# Mutations in a minibinder against a lycopene cyclase family protein

The target is a lycopene cyclase family protein from Enterobacterales.

Target sequence: MSWDLILVGAGLANGLIAWRLKQRHPQMKILMLEQGASPGGNHTWSFHHHDLSAAQHQWIAPLVAHRWPGYQVIFPELMRDIDQPYYTVSAERFASQLREALGDALWLNCPVADVAPDSVRLADGATLRARAVIDGRGQRAMPGWRCAWQLFVGQEWR

Starting binder sequence: HRKPTKVFVIVLRIRLPPGVSLDEILDILDVVAKLMAGSDDDDDDGSSIRERIEVFDDDDDGTIVILMSLSSS

Backbone model:
Amino acid sequence: MSWDLILVGAGLANGLIAWRLKQRHPQMKILMLEQGASPGGNHTWSFHHHDLSAAQHQWIAPLVAHRWPGYQVIFPELMRDIDQPYYTVSAERFASQLREALGDALWLNCPVADVAPDSVRLADGATLRARAVIDGRGQRAMPGWRCAWQLFVGQEWR
Amino acid sequence: HRKPTKVFVIVLRIRLPPGVSLDEILDILDVVAKLMAGSDDDDDDGSSIRERIEVFDDDDDGTIVILMSLSSS
Repeated sequence: MSWDLILVGAGLANGLIAWRLKQRHPQMKILMLEQGASPGGNHTWSFHHHDLSAAQHQWIAPLVAHRWPGYQVIFPELMRDIDQPYYTVSAERFASQLREALGDALWLNCPVADVAPDSVRLADGATLRARAVIDGRGQRAMPGWRCAWQLFVGQEWR
Repeated sequence: HRKPTKVFVIVLRIRLPPGVSLDEILDILDVVAKLMAGSDDDDDDGSSIRERIEVFDDDDDGTIVILMSLSSS
């Protein structure tokens, strides 16, 4: 079987790419490989109301698990509301939406040995072919922030 | 007293699948950057997270390099 896109790792960026592309392109054959038992780990992400455009709010809405009211900032002579609601994307909602979008094309507990621009070799030796591969396993190679990292392996003709 | 500078960098090398536009990918990545920046909920210490998405055209093979960076200042 040949895939249109294989994503290696189910962190935030890869997950959102897979989830949104599947919504926009339901016939695209998207495979996602995650070495752990669930996408997104135990992370929670948030954004304030004005961080996203109206169109972005519309398509991210299924991932929003909770909405929080804004803050007030008070000075002796001035009161200002930070009146923006902010929104939380939970790992549970993210994983649930991703499982719904990909179905049996979300492979958990599936460690990857090697990535090439048009293929992925699993730790068990099996090789998978794809038209494009996005490698999102770079989380641990970067500074100690608790953020998802993405590394892409593209084709290079030189 | 110095605040540590945190830098988070993603380099994307991507060939667009048929029917997928660069704008579609950038819209998704803009949301990713905003979610990552908002998750560092540390607005009381005076630092701010700056997100940047820079796109570099590659040669004729249709590969695009996208640099996403988040930094505190």

All structures and effects on binding described here are computed predictions, and none comes from a laboratory measurement.

1. The starting design serves as the baseline, and the first variant puts V31Y into its helix. Binder V31 rests against target L52, Q56 and W59. Predicted binding is greatly reduced. The tyrosine keeps those neighbours, reaches target L16 and I60, and hydrogen bonds to the backbone of target Q56. However, the binder shifts, and its D27 loses hydrogen bonds to target Q56 and W59. The ring is probably too large to fit without disturbing the helix.

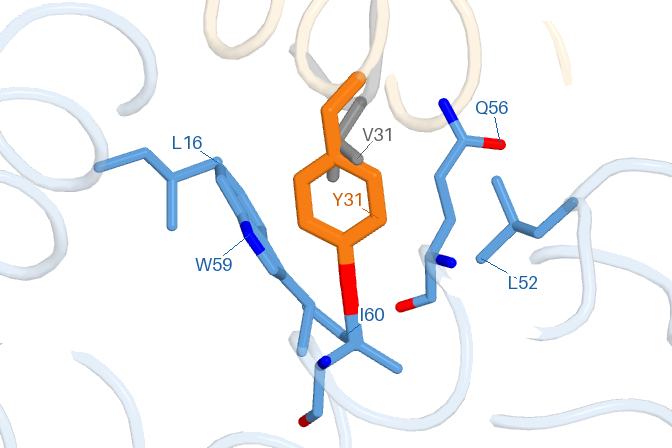
V31Y is shown with the old side chain in gray, the new one in orange, and target L16, L52, Q56, W59 and I60 in blue. Only one of the repeated predictions is pictured each time, with dashes for its possible hydrogen bonds; a bond that most other predictions lack is treated as absent in the text.

2. This variant combines F8L/V11L/L12F/L29R. In the binder's first strand, F8 grazes target W149, while V11 and L12 have no lasting contact; in its helix, L29 lies against target I17. The variant ranks worse and is dropped. None of the new residues holds a contact, and the binder moves. Replacing a hydrophobic partner of target I17 with a charged one is a plausible cause, though the strand mutations may contribute.

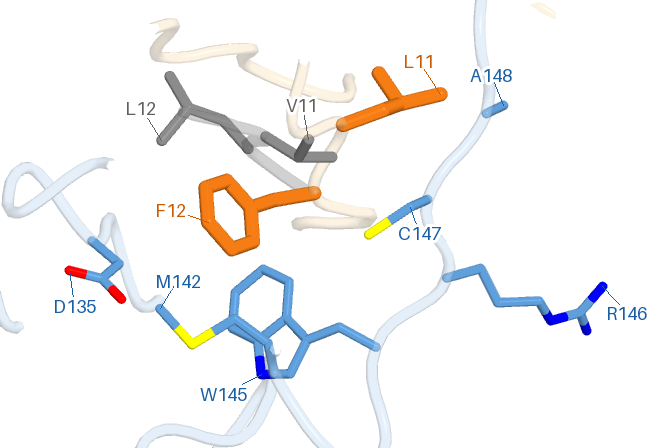
V11L and L12F appear near target D135, M142 and W145, with the old binder overlaid on the new pose.

3. V32A shortens a helix residue that touches target A13 and L16. Predicted binding is improved, and this variant becomes the baseline. Alanine retains only the contact with target A13, but the binder settles differently: its R15 meets target A132 and its P17 meets target L5 and A132, while its I10 leaves target W149. A smaller side chain may let the helix seat more comfortably, with benefits further along the chain.

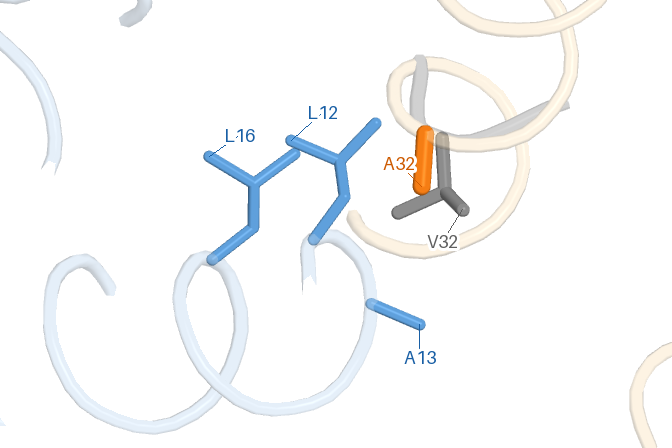
V32A is shown beside target L12, A13 and L16.

4. Next comes R13K/G19N/V31Q/A32L. Binder R13 shares a backbone hydrogen bond with target D135, and loop residue G19 brushes target H25. On the helix, V31 contacts target L52, Q56, W59 and I60, and A32 contacts target A13. The combination ranks far worse than the baseline. K13 and N19 behave like their predecessors, Q31 loses target L52, and L32 adds target L12 and L16. Hydrogen bonds from binder D27 and K34 disappear. Polarity at 31 and bulk at 32 could each unseat the helix, but their effects cannot be separated.

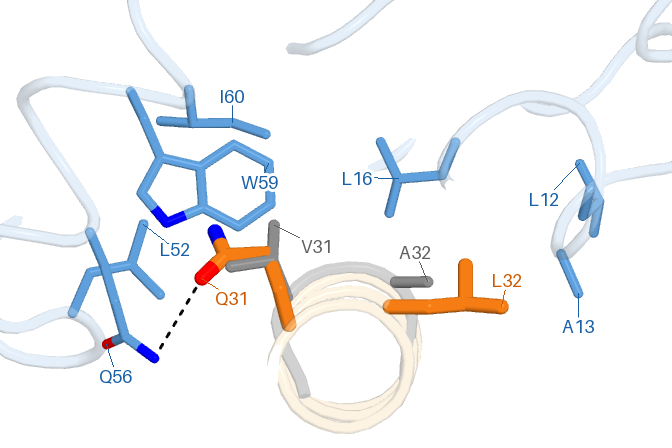
V31Q and A32L are shown among target L12, A13, L16, L52, Q56, W59 and I60.

5. I14M changes a first-strand residue that leans on target I134. It ranks better and joins V32A in the baseline. Methionine has the same partner, although the pose adjusts. Its flexible, unbranched side chain may fit that hydrophobic surface more easily, but the contacts alone do not explain the gain.

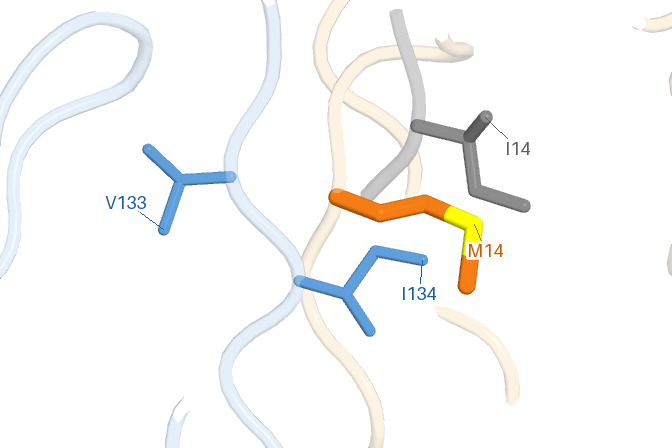
I14M is shown next to target V133 and I134.

6. L35M alters the helix residue nestled among target L12, W45, F47 and V89. Predicted binding is essentially unchanged, so the baseline keeps leucine. Methionine touches the same cluster, and binder V7 and K34 gain contacts with target V153 and D51, respectively. This nonpolar site seems to accept either of these similarly sized side chains.

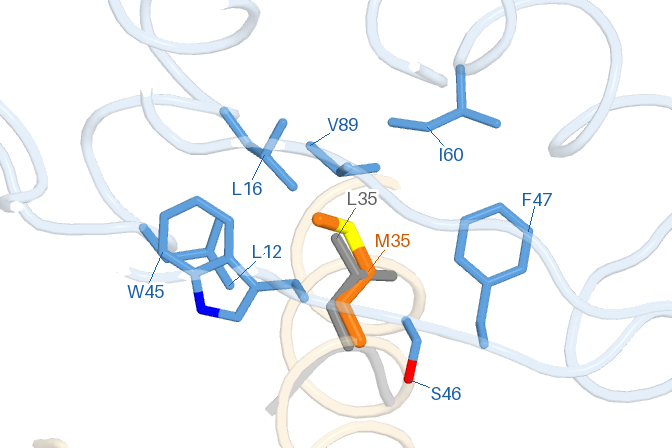
L35M is shown with target L12, W45, F47, V89 and their neighbours.

7. V7Y places an aromatic ring in the first strand, where valine has no persistent target contact. The variant ranks about level with the baseline and is not kept. The pose moves, but tyrosine also finds no partner, which probably explains the lack of effect.

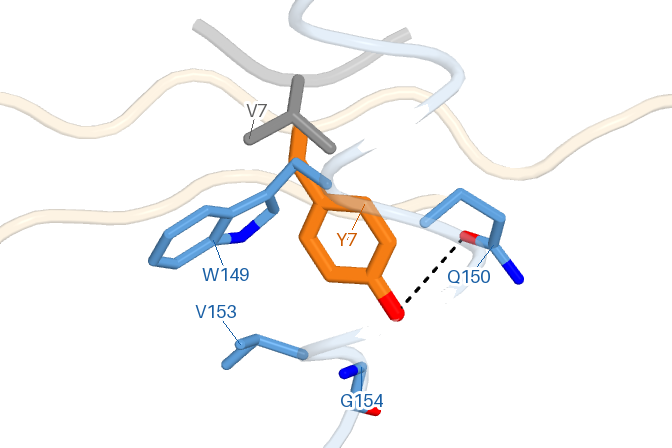
V7Y is shown with target W149, Q150, V153 and G154.

8. In the third strand, V65T replaces another valine that does not engage the target. Predicted binding stays much the same, and the baseline stands. Threonine makes no lasting contact either, despite a shift in pose. It preserves valine's branched shape, which generally suits a strand.

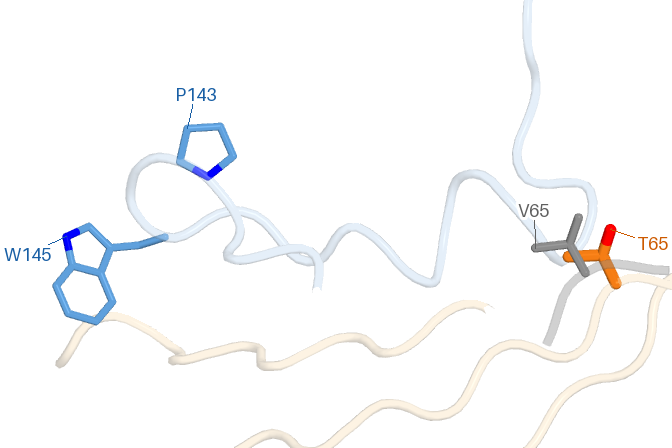
V65T is shown with target P143 and W145.

9. L35M/F56Y/V65T/L70A joins two earlier mutations to two new ones. Of the old residues, only L35 has stable contacts, with target L12, W45, F47 and V89; the others lie in the binder's second and third strands. Predicted binding is improved, and all four mutations enter the baseline. M35 keeps the same partners, and the strand residues still have none. Binder K34 gains contact with target D51, as it does without benefit in variant 6. Since L35M and V65T are neutral alone, the gain may come from F56Y, L70A or the combination, and the contacts do not settle which.

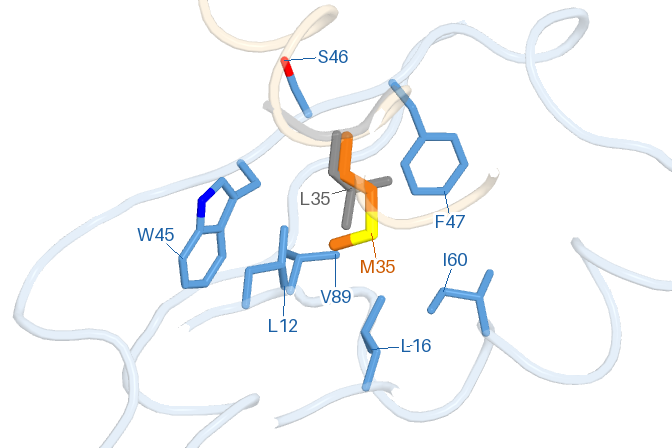
L35M is drawn amid target L12, L16, W45, F47 and V89.

10. P18R/E24T/L26W/I28E spans a loop and the helix. Binder P18 touches target D4 and R131, while binder L26 has no regular partner. E24 lies against target L21, hydrogen bonds to target H25 and forms a salt bridge with target R24. I28 sits among target L16, I17, R20, L21 and W59. Predicted binding is sharply reduced, and the set is discarded. R18 brings positive charge near target R131, T24 has only a backbone hydrogen bond to target R24, and W26 stays unengaged. E28 forms salt bridges with target R20 and R24 but loses target L21. Those bridges probably cannot repay the combined cost of charge in a hydrophobic site, repulsion at 18 and lost interactions at 24.

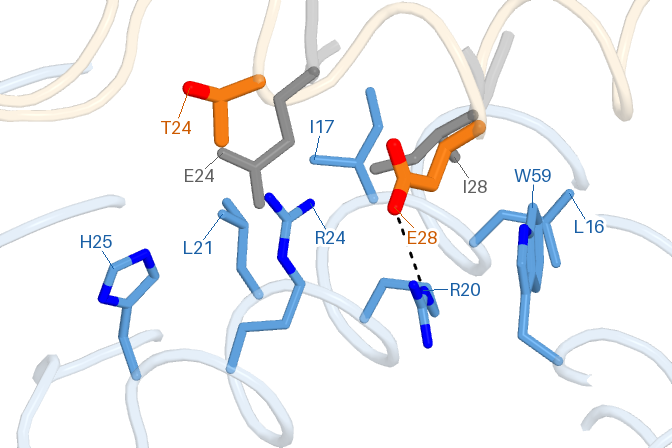
I28E and E24T are shown with target L16, I17, R20, L21, R24, H25 and W59.

11. R13H/M14I/E54D/L67I changes all three strands. Binder R13 bonds through its backbone to target D135 and M14 touches target I134, while binder E54 and L67 lack consistent contacts. This variant ranks worse, leaving the baseline in place. H13 and I14 preserve the existing contacts, I67 reaches target W145, and D54 lies near the similarly charged target E156. Undoing the favorable I14M is a likely contributor, and charge repulsion may add to it.

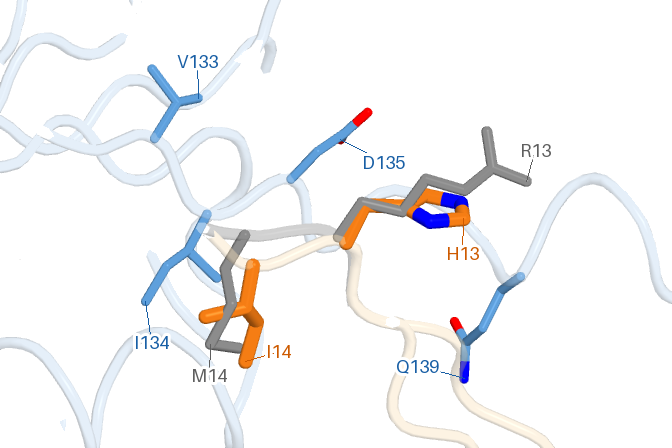
R13H and M14I are shown alongside target V133, I134, D135 and Q139.

12. L16M affects a binder loop residue that only skims target A132. The ranking is about the same, and leucine stays. Methionine makes an equally faint contact, suggesting that neither side chain contributes much to the interface.

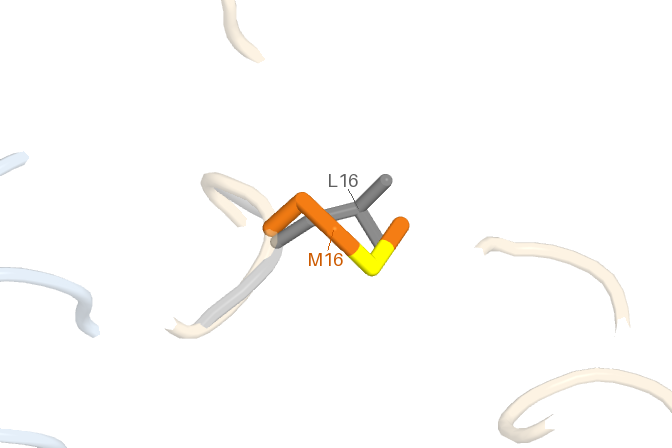
L16M is shown with no target residue near enough to draw.

13. R13N removes the charge from the strand residue whose backbone pairs with target D135. Predicted binding is effectively unchanged, and the mutation is not carried forward. The pose shifts, but asparagine keeps the hydrogen bond, as lysine and histidine do in earlier variants. A bond between backbones needs no particular side chain, which likely accounts for the tolerance.

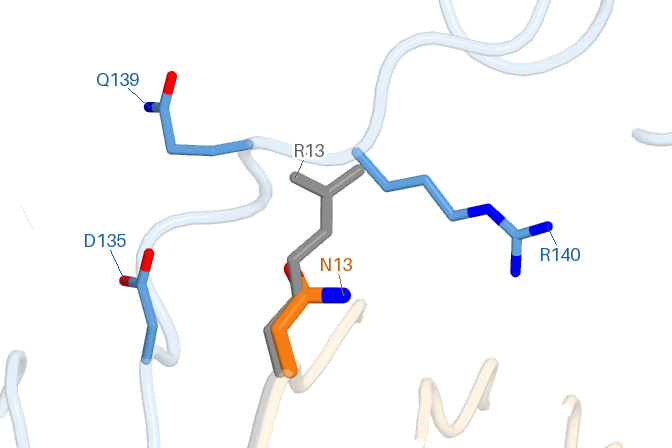
R13N is shown near target D135, Q139 and R140.

14. S72V sits near the binder's C terminus, where serine has no stable contact with the target. It ranks neither clearly better nor worse, so the baseline holds. Valine remains unengaged in the shifted pose, apparently too distant for its hydrophobic surface to matter.

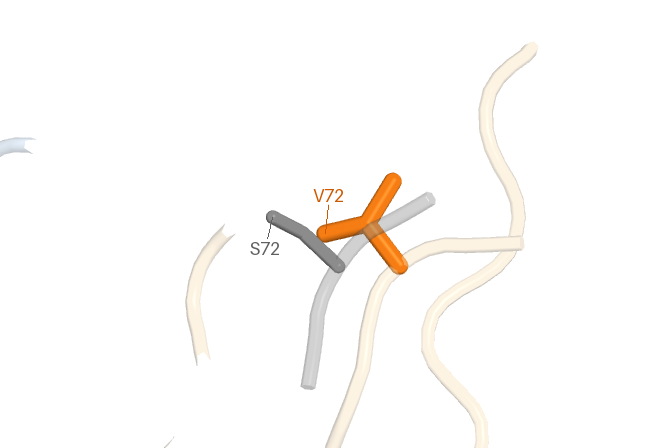
S72V is shown with no target residue within drawing range.

15. M36Y replaces a helix methionine that rests on target L12. Predicted binding is about unchanged, and methionine is retained. Tyrosine keeps that contact and hydrogen bonds to the backbone of target A13, while binder A32 loses touch with target L12. The gain and loss may offset each other.

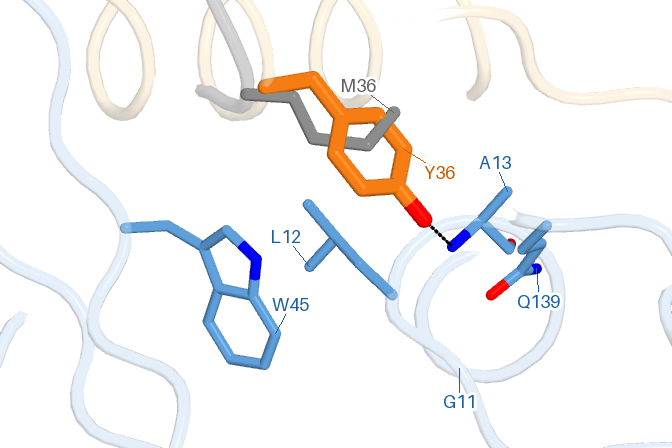
M36Y is shown with target G11, L12, A13, W45 and Q139.

16. M36Y/D43A/D61I/S71T adds loop and strand mutations to the same tyrosine. In the baseline, M36 contacts target L12, D61 grazes target P117, and binder D43 and S71 have no lasting partners. The variant ranks roughly even and is set aside. The new residues repeat that contact pattern, with no hydrogen bond from Y36 this time, and binder G38 loses its bond to target S46. The added mutations seem too peripheral to matter much.

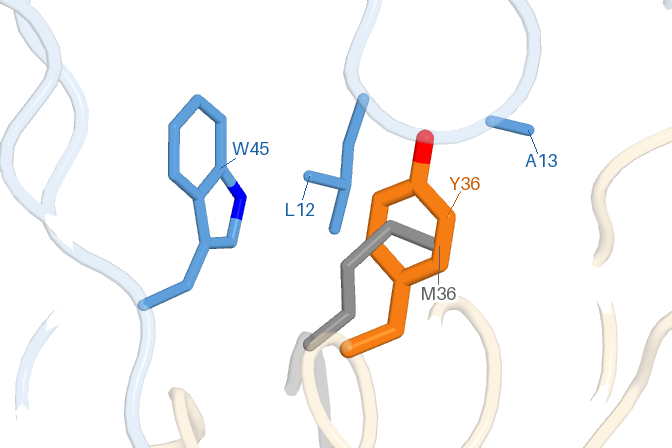
M36Y is drawn beside target L12, A13 and W45.

17. P17A/V20E/L29F/T63P changes four binder residues. In the loop, P17 contacts target L5 and M28, and V20 contacts target L21 and H25. Helix residue L29 meets target A13 and I17, and strand residue T63 meets target P117. The result ranks far worse and is rejected. A17 and P63 lose their contacts, E20 merely brushes target R131, and F29 keeps only target I17. The first strand also repositions: binder I10 and L12 replace M14 against target I134, and the backbone bond to target D135 is lost. Weaker loop packing and a proline within a strand are both plausible causes, but no mutation is isolated.

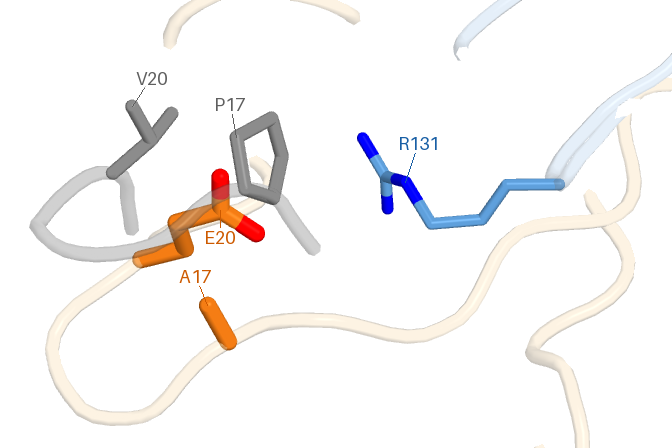
V20E and P17A appear with target R131, the old binder being overlaid on the new pose.

18. I10D introduces a negative charge in the first strand, where the baseline's isoleucine has no sustained target contact. Predicted binding is practically unchanged, and isoleucine remains. Aspartate lightly touches target A13 and G138, and binder I25 gains contact with target I17. Position 10 probably lies far enough toward the interface's edge to tolerate a charge.

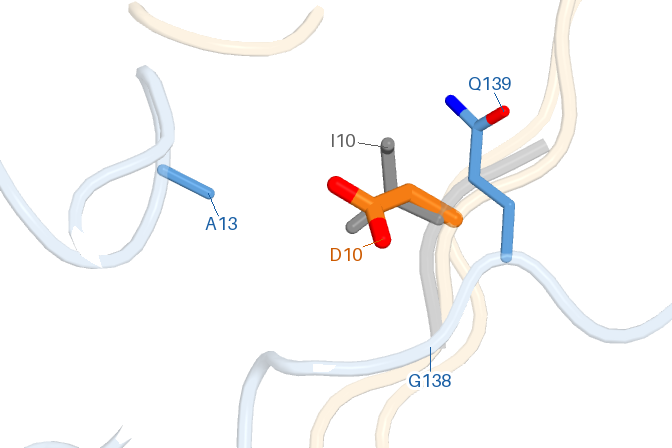
I10D is shown near target A13, G138 and Q139.

The best design overall is variant 9, which carries I14M/V32A/L35M/F56Y/V65T/L70A. It ranks far better than the starting design, and its interface is predicted with confidence.

Final binder sequence: HRKPTKVFVIVLRMRLPPGVSLDEILDILDVAAKMMAGSDDDDDDGSSIRERIEVYDDDDDGTITILMSASSS

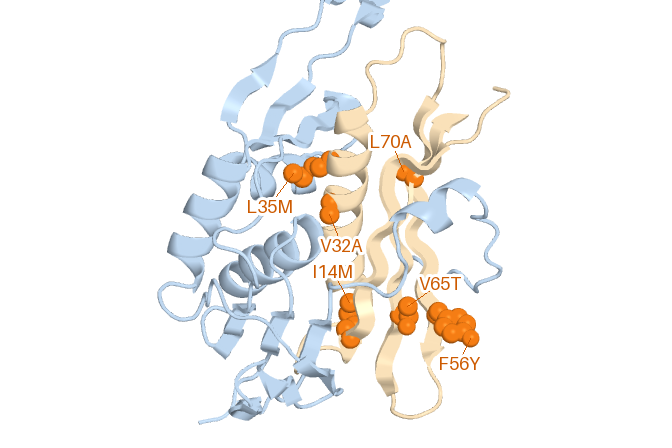
The whole final complex shows the target in pale blue and the binder in pale orange, with side chains that differ from the start as orange spheres.

Against this target, the predictions favor a helix with a closely fitted hydrophobic face. Binder I28 and L29 cover the surface around target I17, and V31 fits beside target L52, W59 and I60. Position 32, facing target L12 and A13, does best with a small alanine. Position 35 accepts leucine or methionine against target W45, F47 and V89, and position 36 accepts methionine or tyrosine. Polar residues border this face: binder E24 pairs with target R24 and H25, D27 and D30 bond to target Q56, and K34, G38 and S39 add hydrogen bonds at the helix's far end.

Beyond the helix, the favored design pairs the backbone of binder residues 13 and 15 with target D135 and V133, and has methionine at 14 against target I134. Its loop keeps compact nonpolar residues, with P17 against target L5 and M28, P18 against target D4 and R131, and V20 against target L21 and H25. Binder positions 7, 10, 13, 16, 65 and 72 tolerate the single substitutions tried.

The predictions argue against a large ring at 31 and extra bulk at 32. With less certainty, because these mutations come in groups, they also disfavor charged or polar side chains at 20, 28, 29 and 31, like charges near target R131 or E156, and proline in the third strand. A new hydrogen bond or salt bridge does not by itself ensure better predicted binding, so judge each one by what happens to the rest of the interface.